# Side-chain edits in a minibinder designed against TerB

The target was the tellurite resistance protein TerB from Alphaproteobacteria.

Target sequence: MSTISHQTALVYTMVIVSAADRNMTDSEILTIGEIVRTLPVFRDYDRDLLPTAAADCAAMLGQDEGLEAVLGLIQEALPERLRETAYALACDVAAADESLGQEELRLLEIIRHRLDINRLHAAAIEKGAAARYAHA

Starting 90-residue binder: SKKKKLRKRLEKKLKKLAKKIKKKLEEKGLSDEEIDEMVDEFIEELRELIDELAEEDLWALLTYIMFAIMFDLMPRARKKFRKFIKKLKQ

Folding the sequences together gives this model.
């Protein structure tokens, strides 16, 4: 079984949240794009691969047991020190959308458990994302 | 139907993609005639693909195109796109 890079795993994590109701919005795609463009973990990432990575993830999510397959690839690819980074990026994508749906909340819970994120740290990360994407 | 909605969304995105590619080619100094011919041929290839693909693969294609538009990747990423298309057709 092939593994993916840690950068691709972070992309998959964000795509899971944005594809929660199978209706990925321009706003969510813009947020993912800005994250990949600006965060240090993506400094040496070939951004020309982003459409391929996102589409590969979407294709897997469309198959039976697809979420479990994608989560497995993410879990295998992420070093422990990037698990909270992955959760933070998922929260940013969720927060950037003006309405936070029940499906997005369910997926964040699944991601938190699968990446073994400390509950207190998860709450802090969630609060930080809400603060960054607040509207005046 | 879901496929009909996806096809409609894809057509809207194809028009936007065509505009972005044309603008990029104009910056490279190609003539309007060369640009129109290249872009029309490319878009027609995509329309034929949309007719062939199952609903799940249309979702993947739509995802690809939305990201490509945002990052303004065509025509630069044309080789990567064709490789992705080959995977969808298997």
């Amino acid at each position: 079984m092939s593994t993916i890079s840690h950068q691709t795993a972070l992309v998959y994590t964000m795509v899971i949240v944005s594809a929660a109701d199978r209706n990925m919005t321009d706003s969510e795609i813009l947020t993912i794009g800005e994250i990949v463009r600006t965060l240090p973990v993506f400094r040496d990432y070939d951004r020309d691969l982003l459409p391929t990575a996102a589409a590969d993830c979407a294709a897997m999510l469309g198959q039976d047991e697809g979420l479990e397959a994608v989560l497995g690839l993410i879990q295998e690819a992420l070093p422990e020190r990037l698990r909270e980074t992955a959760y933070a990026l998922a929260c940013d994508v969720a927060a950037a959308d003006e309405s936070l749906g029940q499906e997005e909340l369910r997926l964040l819970e699944i991601i938190r458990h699968r990446l073994d994120i400390n509950r207190l740290h998860a709450a802090a990360i969630e609060k930080g994302a809400a603060a960054r994407y607040a509207h005046a | 139907s879901k496929k009909k909605k996806l096809r409609k969304r894809l057509e809207k995105k194809l028009k936007k993609l065509a505009k972005k590619i044309k603008k990029k080619l104009e910056e490279k100094g190609l003539s309007d005639e060369e640009i129109d011919e290249m872009v029309d041929e490319f878009i027609e290839e995509l329309r034929e693909l949309i007719d062939e693909l199952a609903e799940e693969d249309l979702w993947a294609l739509l995802t690809y195109i939305m990201f490509a538009i945002m990052f303004d990747l065509m025509p630069r990423a044309r080789k990567k796109f064709r490789k992705f298309i080959k995977k969808l057709k298997q």

All structures and changes in binding described here were computed, and none was measured.

## 1. Position 64

Scoring the edit of binder tyrosine 64 to isoleucine suggested far poorer binding to the target. In helix 3 of the binder, Tyr64 had rested against target Pro51, Thr52 and Ala55. The variant could not be placed reliably, so its contacts were unknown. Isoleucine branches close to the backbone, which may have suited this helical site poorly.

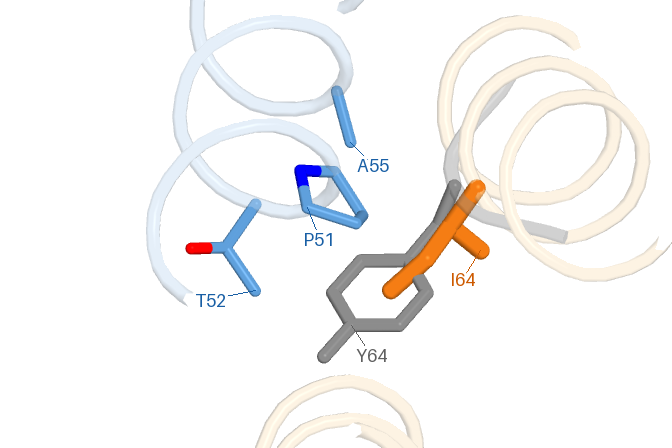
Tyrosine 64 to isoleucine beside target Pro51, Thr52 and Ala55, with the old side chain in gray, the new one in orange and target residues in blue. Each close-up shows one of several predicted models, with close polar atoms joined by dashes; the text counts only contacts that most of the models share.

## 2. Position 66

On a first assessment, methionine 66 to tyrosine seemed to hurt predicted binding. The ring kept this helix 3 position in contact with target Ile29 and also reached Met24, while the hydrogen bond from binder Arg9 moved from the backbone of target Met24 to that of Arg22. Flexible methionine may have fitted better, although the contacts offered no clear explanation.

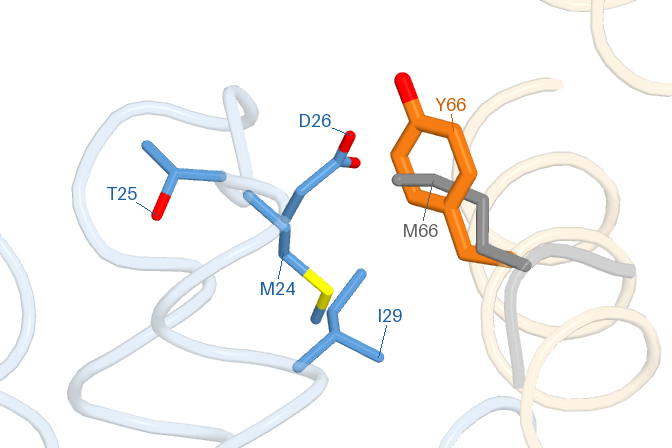
Methionine 66 to tyrosine near target Met24, Thr25, Asp26 and Ile29.

## 3. Position 63

For threonine 63 to tyrosine, the predicted outcome was essentially no change in affinity. In helix 3, Thr63 had touched target Met24, Ala54, Ala55 and Ala58. Tyrosine gave up Ala55, reached Val15 and Ile29, and hydrogen-bonded to Ser18 and the Ala19 backbone. However, binder Trp59 lost target Ala58 and binder Phe67 lost target Met24, so gains and losses may have cancelled.

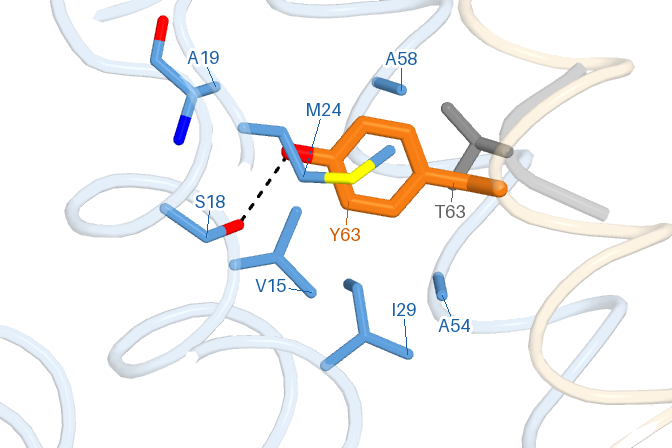
Threonine 63 to tyrosine among target Val15, Ser18, Ala19, Met24, Ile29, Ala54 and Ala58.

## 4. Position 9

The arginine 9 to lysine variant paralleled the parent sequence in modelled binding. From helix 1, Arg9 had donated a hydrogen bond to the backbone of target Met24, whereas lysine only grazed Asn23 and Met24. That bond therefore appeared to contribute little.

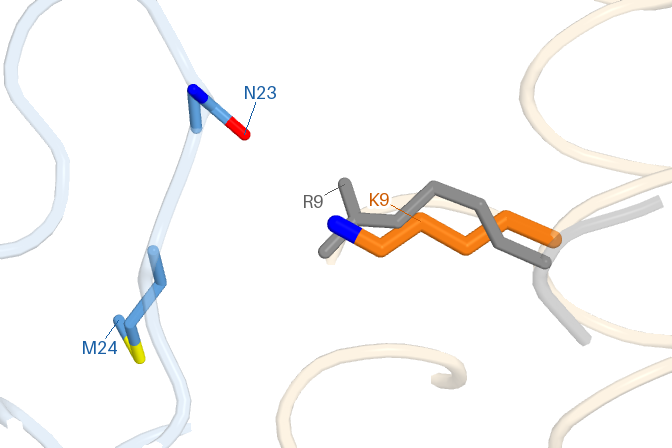
Arginine 9 to lysine beside target Asn23 and Met24.

## 5. Positions 67 and 73

The predicted effect of phenylalanine 67 to asparagine with leucine 73 to phenylalanine was strongly detrimental. Phe67, in helix 3, had lain against a hydrophobic patch of target Met24, Ile29, Ile32, Leu50, Pro51 and Ala54, and the loop residue Leu73 had touched Pro51. No dependable complex emerged. A small polar amide would be a poor match for that patch, but the two edits were not separated.

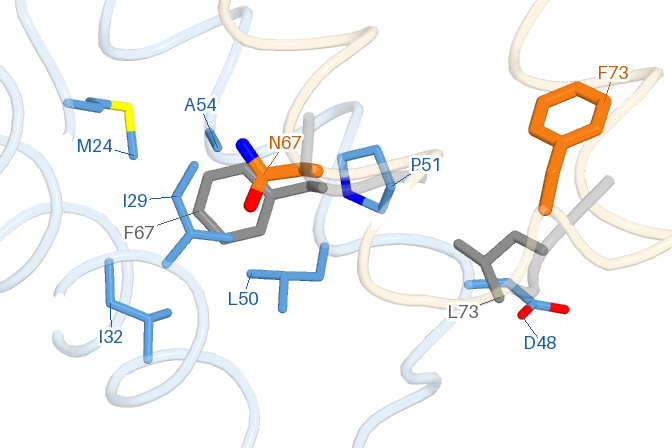
Phenylalanine 67 to asparagine and leucine 73 to phenylalanine, with target Met24, Ile29, Ile32, Asp48, Leu50, Pro51 and Ala54.

## 6. Positions 59, 63, 67 and 73

Our calculations indicated that tryptophan 59 to glycine, threonine 63 to serine, phenylalanine 67 to valine and leucine 73 to phenylalanine together strongly disfavored complex formation. Trp59 had covered target Ala19, Arg22, Met24 and Ala58. Shrinking three helix 3 side chains at once probably removed too much nonpolar surface, but the binding mode was uncertain and no single edit could be blamed.

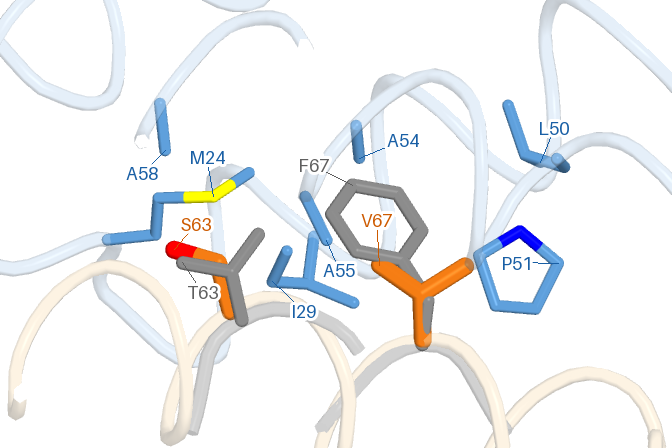
Phenylalanine 67 to valine and threonine 63 to serine, facing target Met24, Ile29, Leu50, Pro51, Ala54, Ala55 and Ala58.

## 7. Position 6

Scoring leucine 6 to alanine suggested poorer binding. Neither side chain made a lasting target contact, yet further along helix 1, Arg9 lost its hydrogen bond and Lys13 lost its salt bridge to target Asp26, which binder Lys20 took over. Leu6 may have helped indirectly, by holding helix 1 in position.

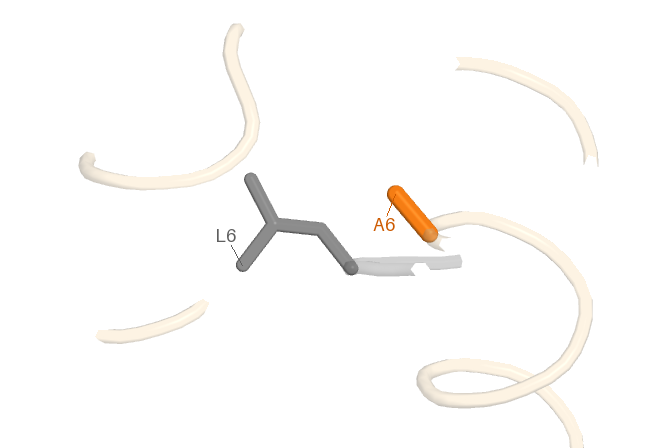
Leucine 6 to alanine, with the old binder laid onto the new pose and no target residue close enough to be drawn.

## 8. Positions 9 and 67

Arginine 9 to tyrosine, combined with phenylalanine 67 to methionine, appeared to weaken predicted binding. Tyr9 lacked the backbone hydrogen bond and only brushed target Asp26, while Met67 kept the hydrophobic patch apart from Met24. Because that bond had been dispensable in design 4, the missing ring at 67 was a plausible cause, although Tyr9 may have carried its own cost.

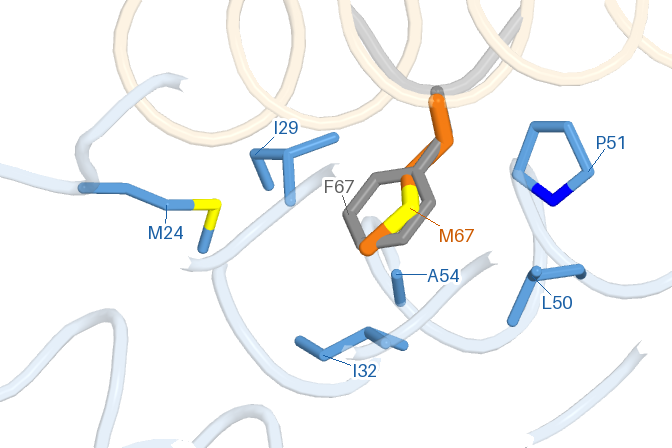
Phenylalanine 67 to methionine against target Met24, Ile29, Ile32, Leu50, Pro51 and Ala54.

## 9. Position 71

For phenylalanine 71 to arginine, the predicted outcome was a large loss of affinity. From the loop after helix 3, Phe71 had contacted target Gly33 and Leu50. The variant had no trustworthy placement, perhaps because a charged group was costly to bury against this nonpolar surface.

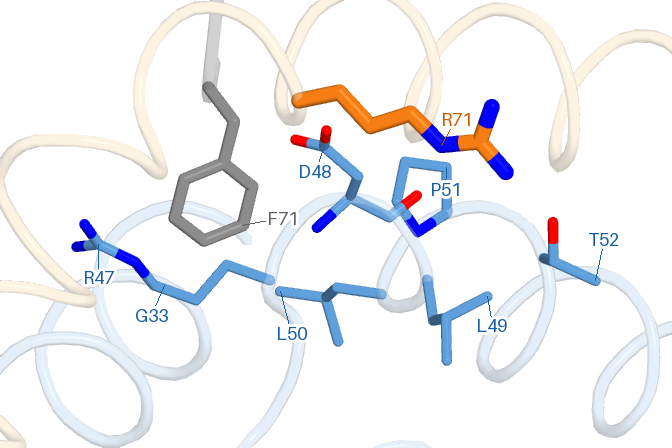
Phenylalanine 71 to arginine, laid onto the earlier design's pose, with target Gly33 and the stretch from Arg47 to Thr52.

## 10. Positions 71 and 84

The variant combining phenylalanine 71 to valine and phenylalanine 84 to tyrosine outperformed the parent sequence in modelled binding. Val71 kept target Leu50 and exchanged Gly33 for Pro51, while binder Met70 reached Gly33 and binder Ala68 met Pro51. In helix 4, Tyr84 retained the contact with target Ala55. A smaller nonpolar residue at 71 may have let its neighbors settle closer, but neither edit was isolated. Both were carried forward.

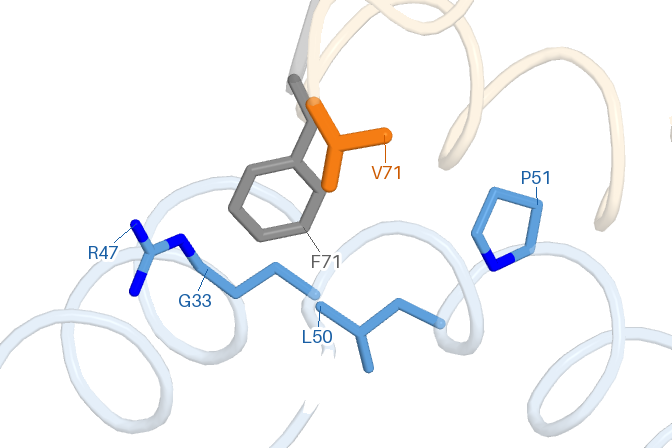
Phenylalanine 71 to valine near target Gly33, Arg47, Leu50 and Pro51.

## 11. Position 74

The computed effect of methionine 74 to serine on binding was strongly favorable. Met74, in the same loop, had made no consistent target contact, whereas serine hydrogen-bonded to target Asp48. Salt bridges also appeared from binder Arg76 to target Asp46 and from binder Lys16 to target Asp26. A small hydroxyl donor probably suited this acidic edge better than an unengaged hydrophobic chain. This design became the parent sequence.

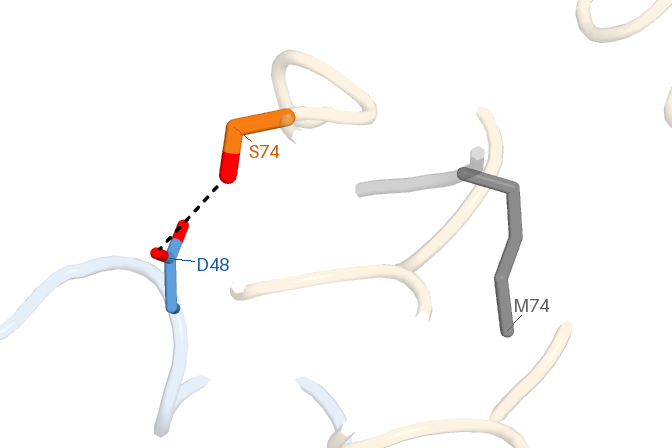
Methionine 74 to serine beside target Asp48, with the old binder laid onto the new pose.

## 12. Position 67

Our calculations indicated that phenylalanine 67 to tyrosine was roughly neutral toward complex formation. Both rings contacted target Ile29, Ile32, Leu50, Pro51 and Ala54, so the hydroxyl seemed to be accommodated without benefit. Phe67 was retained.

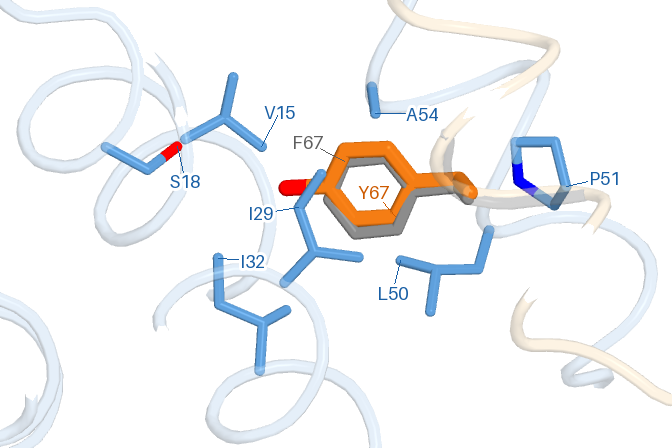
Phenylalanine 67 to tyrosine among target Val15, Ser18, Ile29, Ile32, Leu50, Pro51 and Ala54.

## 13. Positions 64 and 84

Scoring tyrosine 64 to aspartate with tyrosine 84 to leucine suggested far poorer binding. Both rings had rested on target Ala55, and without them the complex could not be modelled with confidence. A carboxylate at 64 would face a largely nonpolar surface on an acidic stretch of the target, although the edit at 84 could also have contributed.

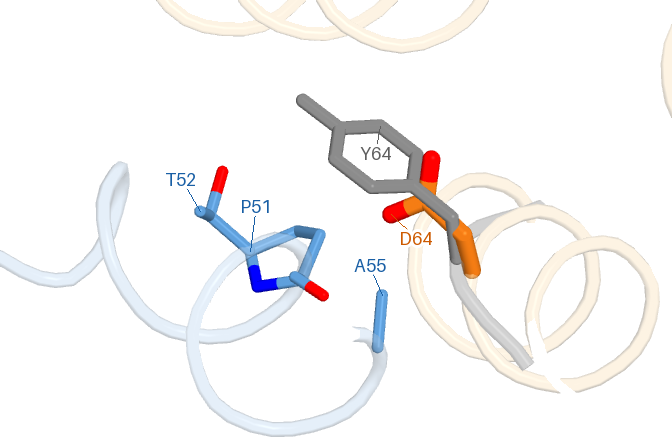
Tyrosine 64 to aspartate beside target Pro51, Thr52 and Ala55.

## 14. Positions 16, 59, 64 and 77

Taken together, lysine 16 to glutamate, tryptophan 59 to glycine, tyrosine 64 to leucine and alanine 77 to valine seemed to help predicted binding. Leu64 preserved the contacts with target Pro51, Thr52 and Ala55, and Val77 in helix 4 kept that with Asp48. Binder Tyr84 gained contact with target Thr52 and a hydrogen bond to the Ala55 backbone, and binder Glu56 reached target Gly62.

The other changes looked unpromising: Glu16 replaced a salt bridge with a like charge near target Asp26, and Gly59 gave up nearly all the tryptophan's contacts. Removing two bulky rings may have allowed a closer approach, but no edit could be credited individually. All four entered the parent sequence.

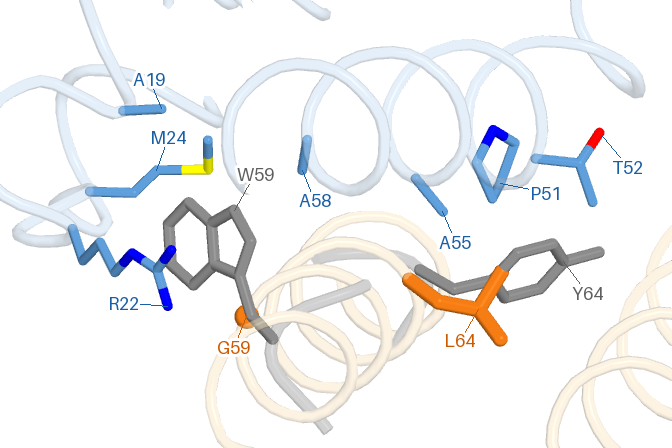
Tyrosine 64 to leucine and tryptophan 59 to glycine, with target Ala19, Arg22, Met24, Pro51, Thr52, Ala55 and Ala58.

## 15. Positions 64 and 84

For leucine 64 to tyrosine with tyrosine 84 to phenylalanine, the predicted outcome was a loss of affinity. Tyr64 kept its position's contacts and added a hydrogen bond to target Thr52. Phe84 touched only target Ala55, losing Thr52 and the hydrogen bonds to Asp56 and the backbones of Ala55 and Asp56. This suggested a useful role for the hydroxyl at 84, although the larger residue at 64 may also have mattered.

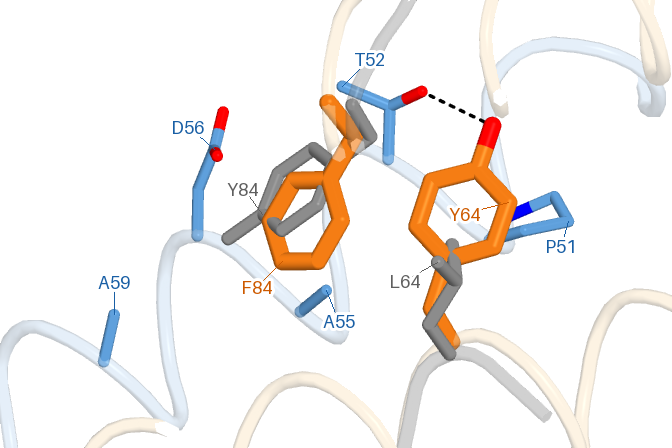
Leucine 64 to tyrosine and tyrosine 84 to phenylalanine, facing target Pro51, Thr52, Ala55, Asp56 and Ala59.

## 16. Positions 55 and 68

The variant with glutamate 55 to proline and alanine 68 to arginine fell far short of the parent sequence in modelled binding. Pro55 lost a marginal contact with target Arg22. Arg68 pressed against target Pro51, which alanine had only grazed, and formed a salt bridge and a backbone hydrogen bond with Asp48. However, the binder shifted, and Arg9 and Lys13 lost their target partners. Either crowding at 68 or proline strain in helix 3 could have been responsible.

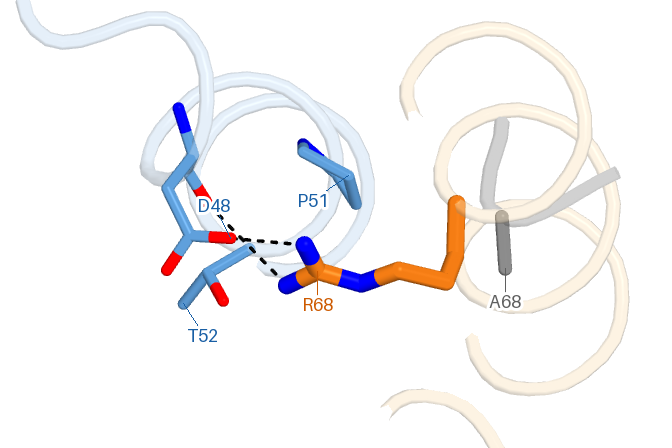
Alanine 68 to arginine near target Asp48, Pro51 and Thr52.

## 17. Positions 13, 60, 74 and 76

The predicted joint effect of lysine 13 to asparagine, alanine 60 to tyrosine, serine 74 to asparagine and arginine 76 to asparagine was strongly detrimental. Asn74 preserved the hydrogen bond to target Asp48, and Tyr60 in helix 3 touched target Ala58 as well as Ala59. Asn13 lost the salt bridge to target Asp26, which binder Arg9 took up, and Asn76 in helix 4 lost those to Asp46 and Asp48. The lost charge pairing was a likely cause, though bulk at 60 could not be excluded.

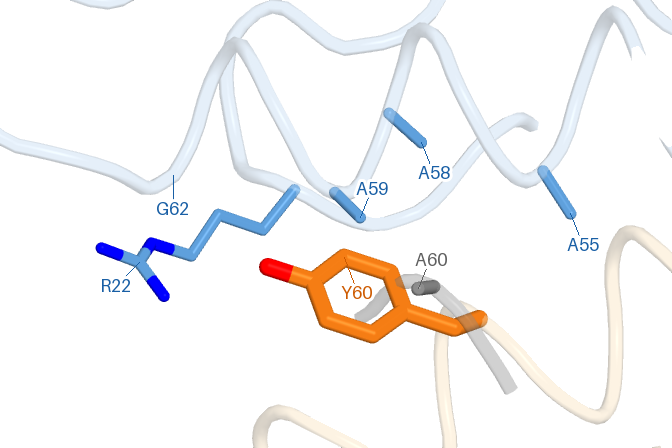
Alanine 60 to tyrosine near target Arg22, Ala55, Ala58, Ala59 and Gly62.

## What the predictions favored against TerB

Design 14 was the best overall, with a confidently modelled interface and far better predicted binding than the starting binder. It carried the edits of designs 10, 11 and 14: Glu16, Gly59, Leu64, Val71, Ser74, Val77 and Tyr84.

Final sequence: SKKKKLRKRLEKKLKELAKKIKKKLEEKGLSDEEIDEMVDEFIEELRELIDELAEEDLGALLTLIMFAIMVDLSPRVRKKFRKYIKKLKQ

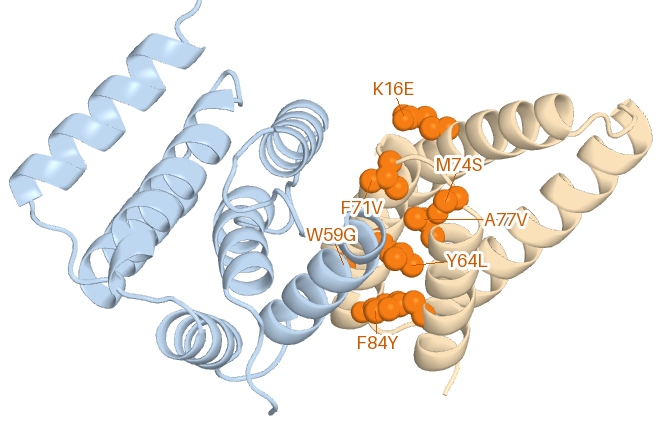
The final complex, with the target in pale blue, the binder in pale orange and side chains that differ from the start as orange spheres.

The predictions favored a nonpolar center on binder helix 3 and the following loop. Position 67 did best with phenylalanine or tyrosine against the patch around target Ile29 and Leu50. Position 64 accepted leucine or tyrosine over target Pro51 and Ala55, and position 71 accepted valine or phenylalanine. Methionine was preferred to tyrosine at 66, position 63 tolerated threonine or tyrosine, and tryptophan at 59 was dispensable in the final background.

Around this center, the models favored polar partners for the target's aspartates. Ser74, facing Asp48, was the only gain traced to a single edit. Less direct evidence supported Arg76 against Asp46 and Asp48, Lys13 against Asp26, and Tyr84 against Asp56, which binder Lys87 also engaged.

The predictions argued against isoleucine at 64, arginine at 71 and trimming Leu6. From combined edits only, they also disfavored aspartate at 64, small side chains at 67, and arginine at 68 together with proline at 55. Added contacts alone did not ensure better predicted binding.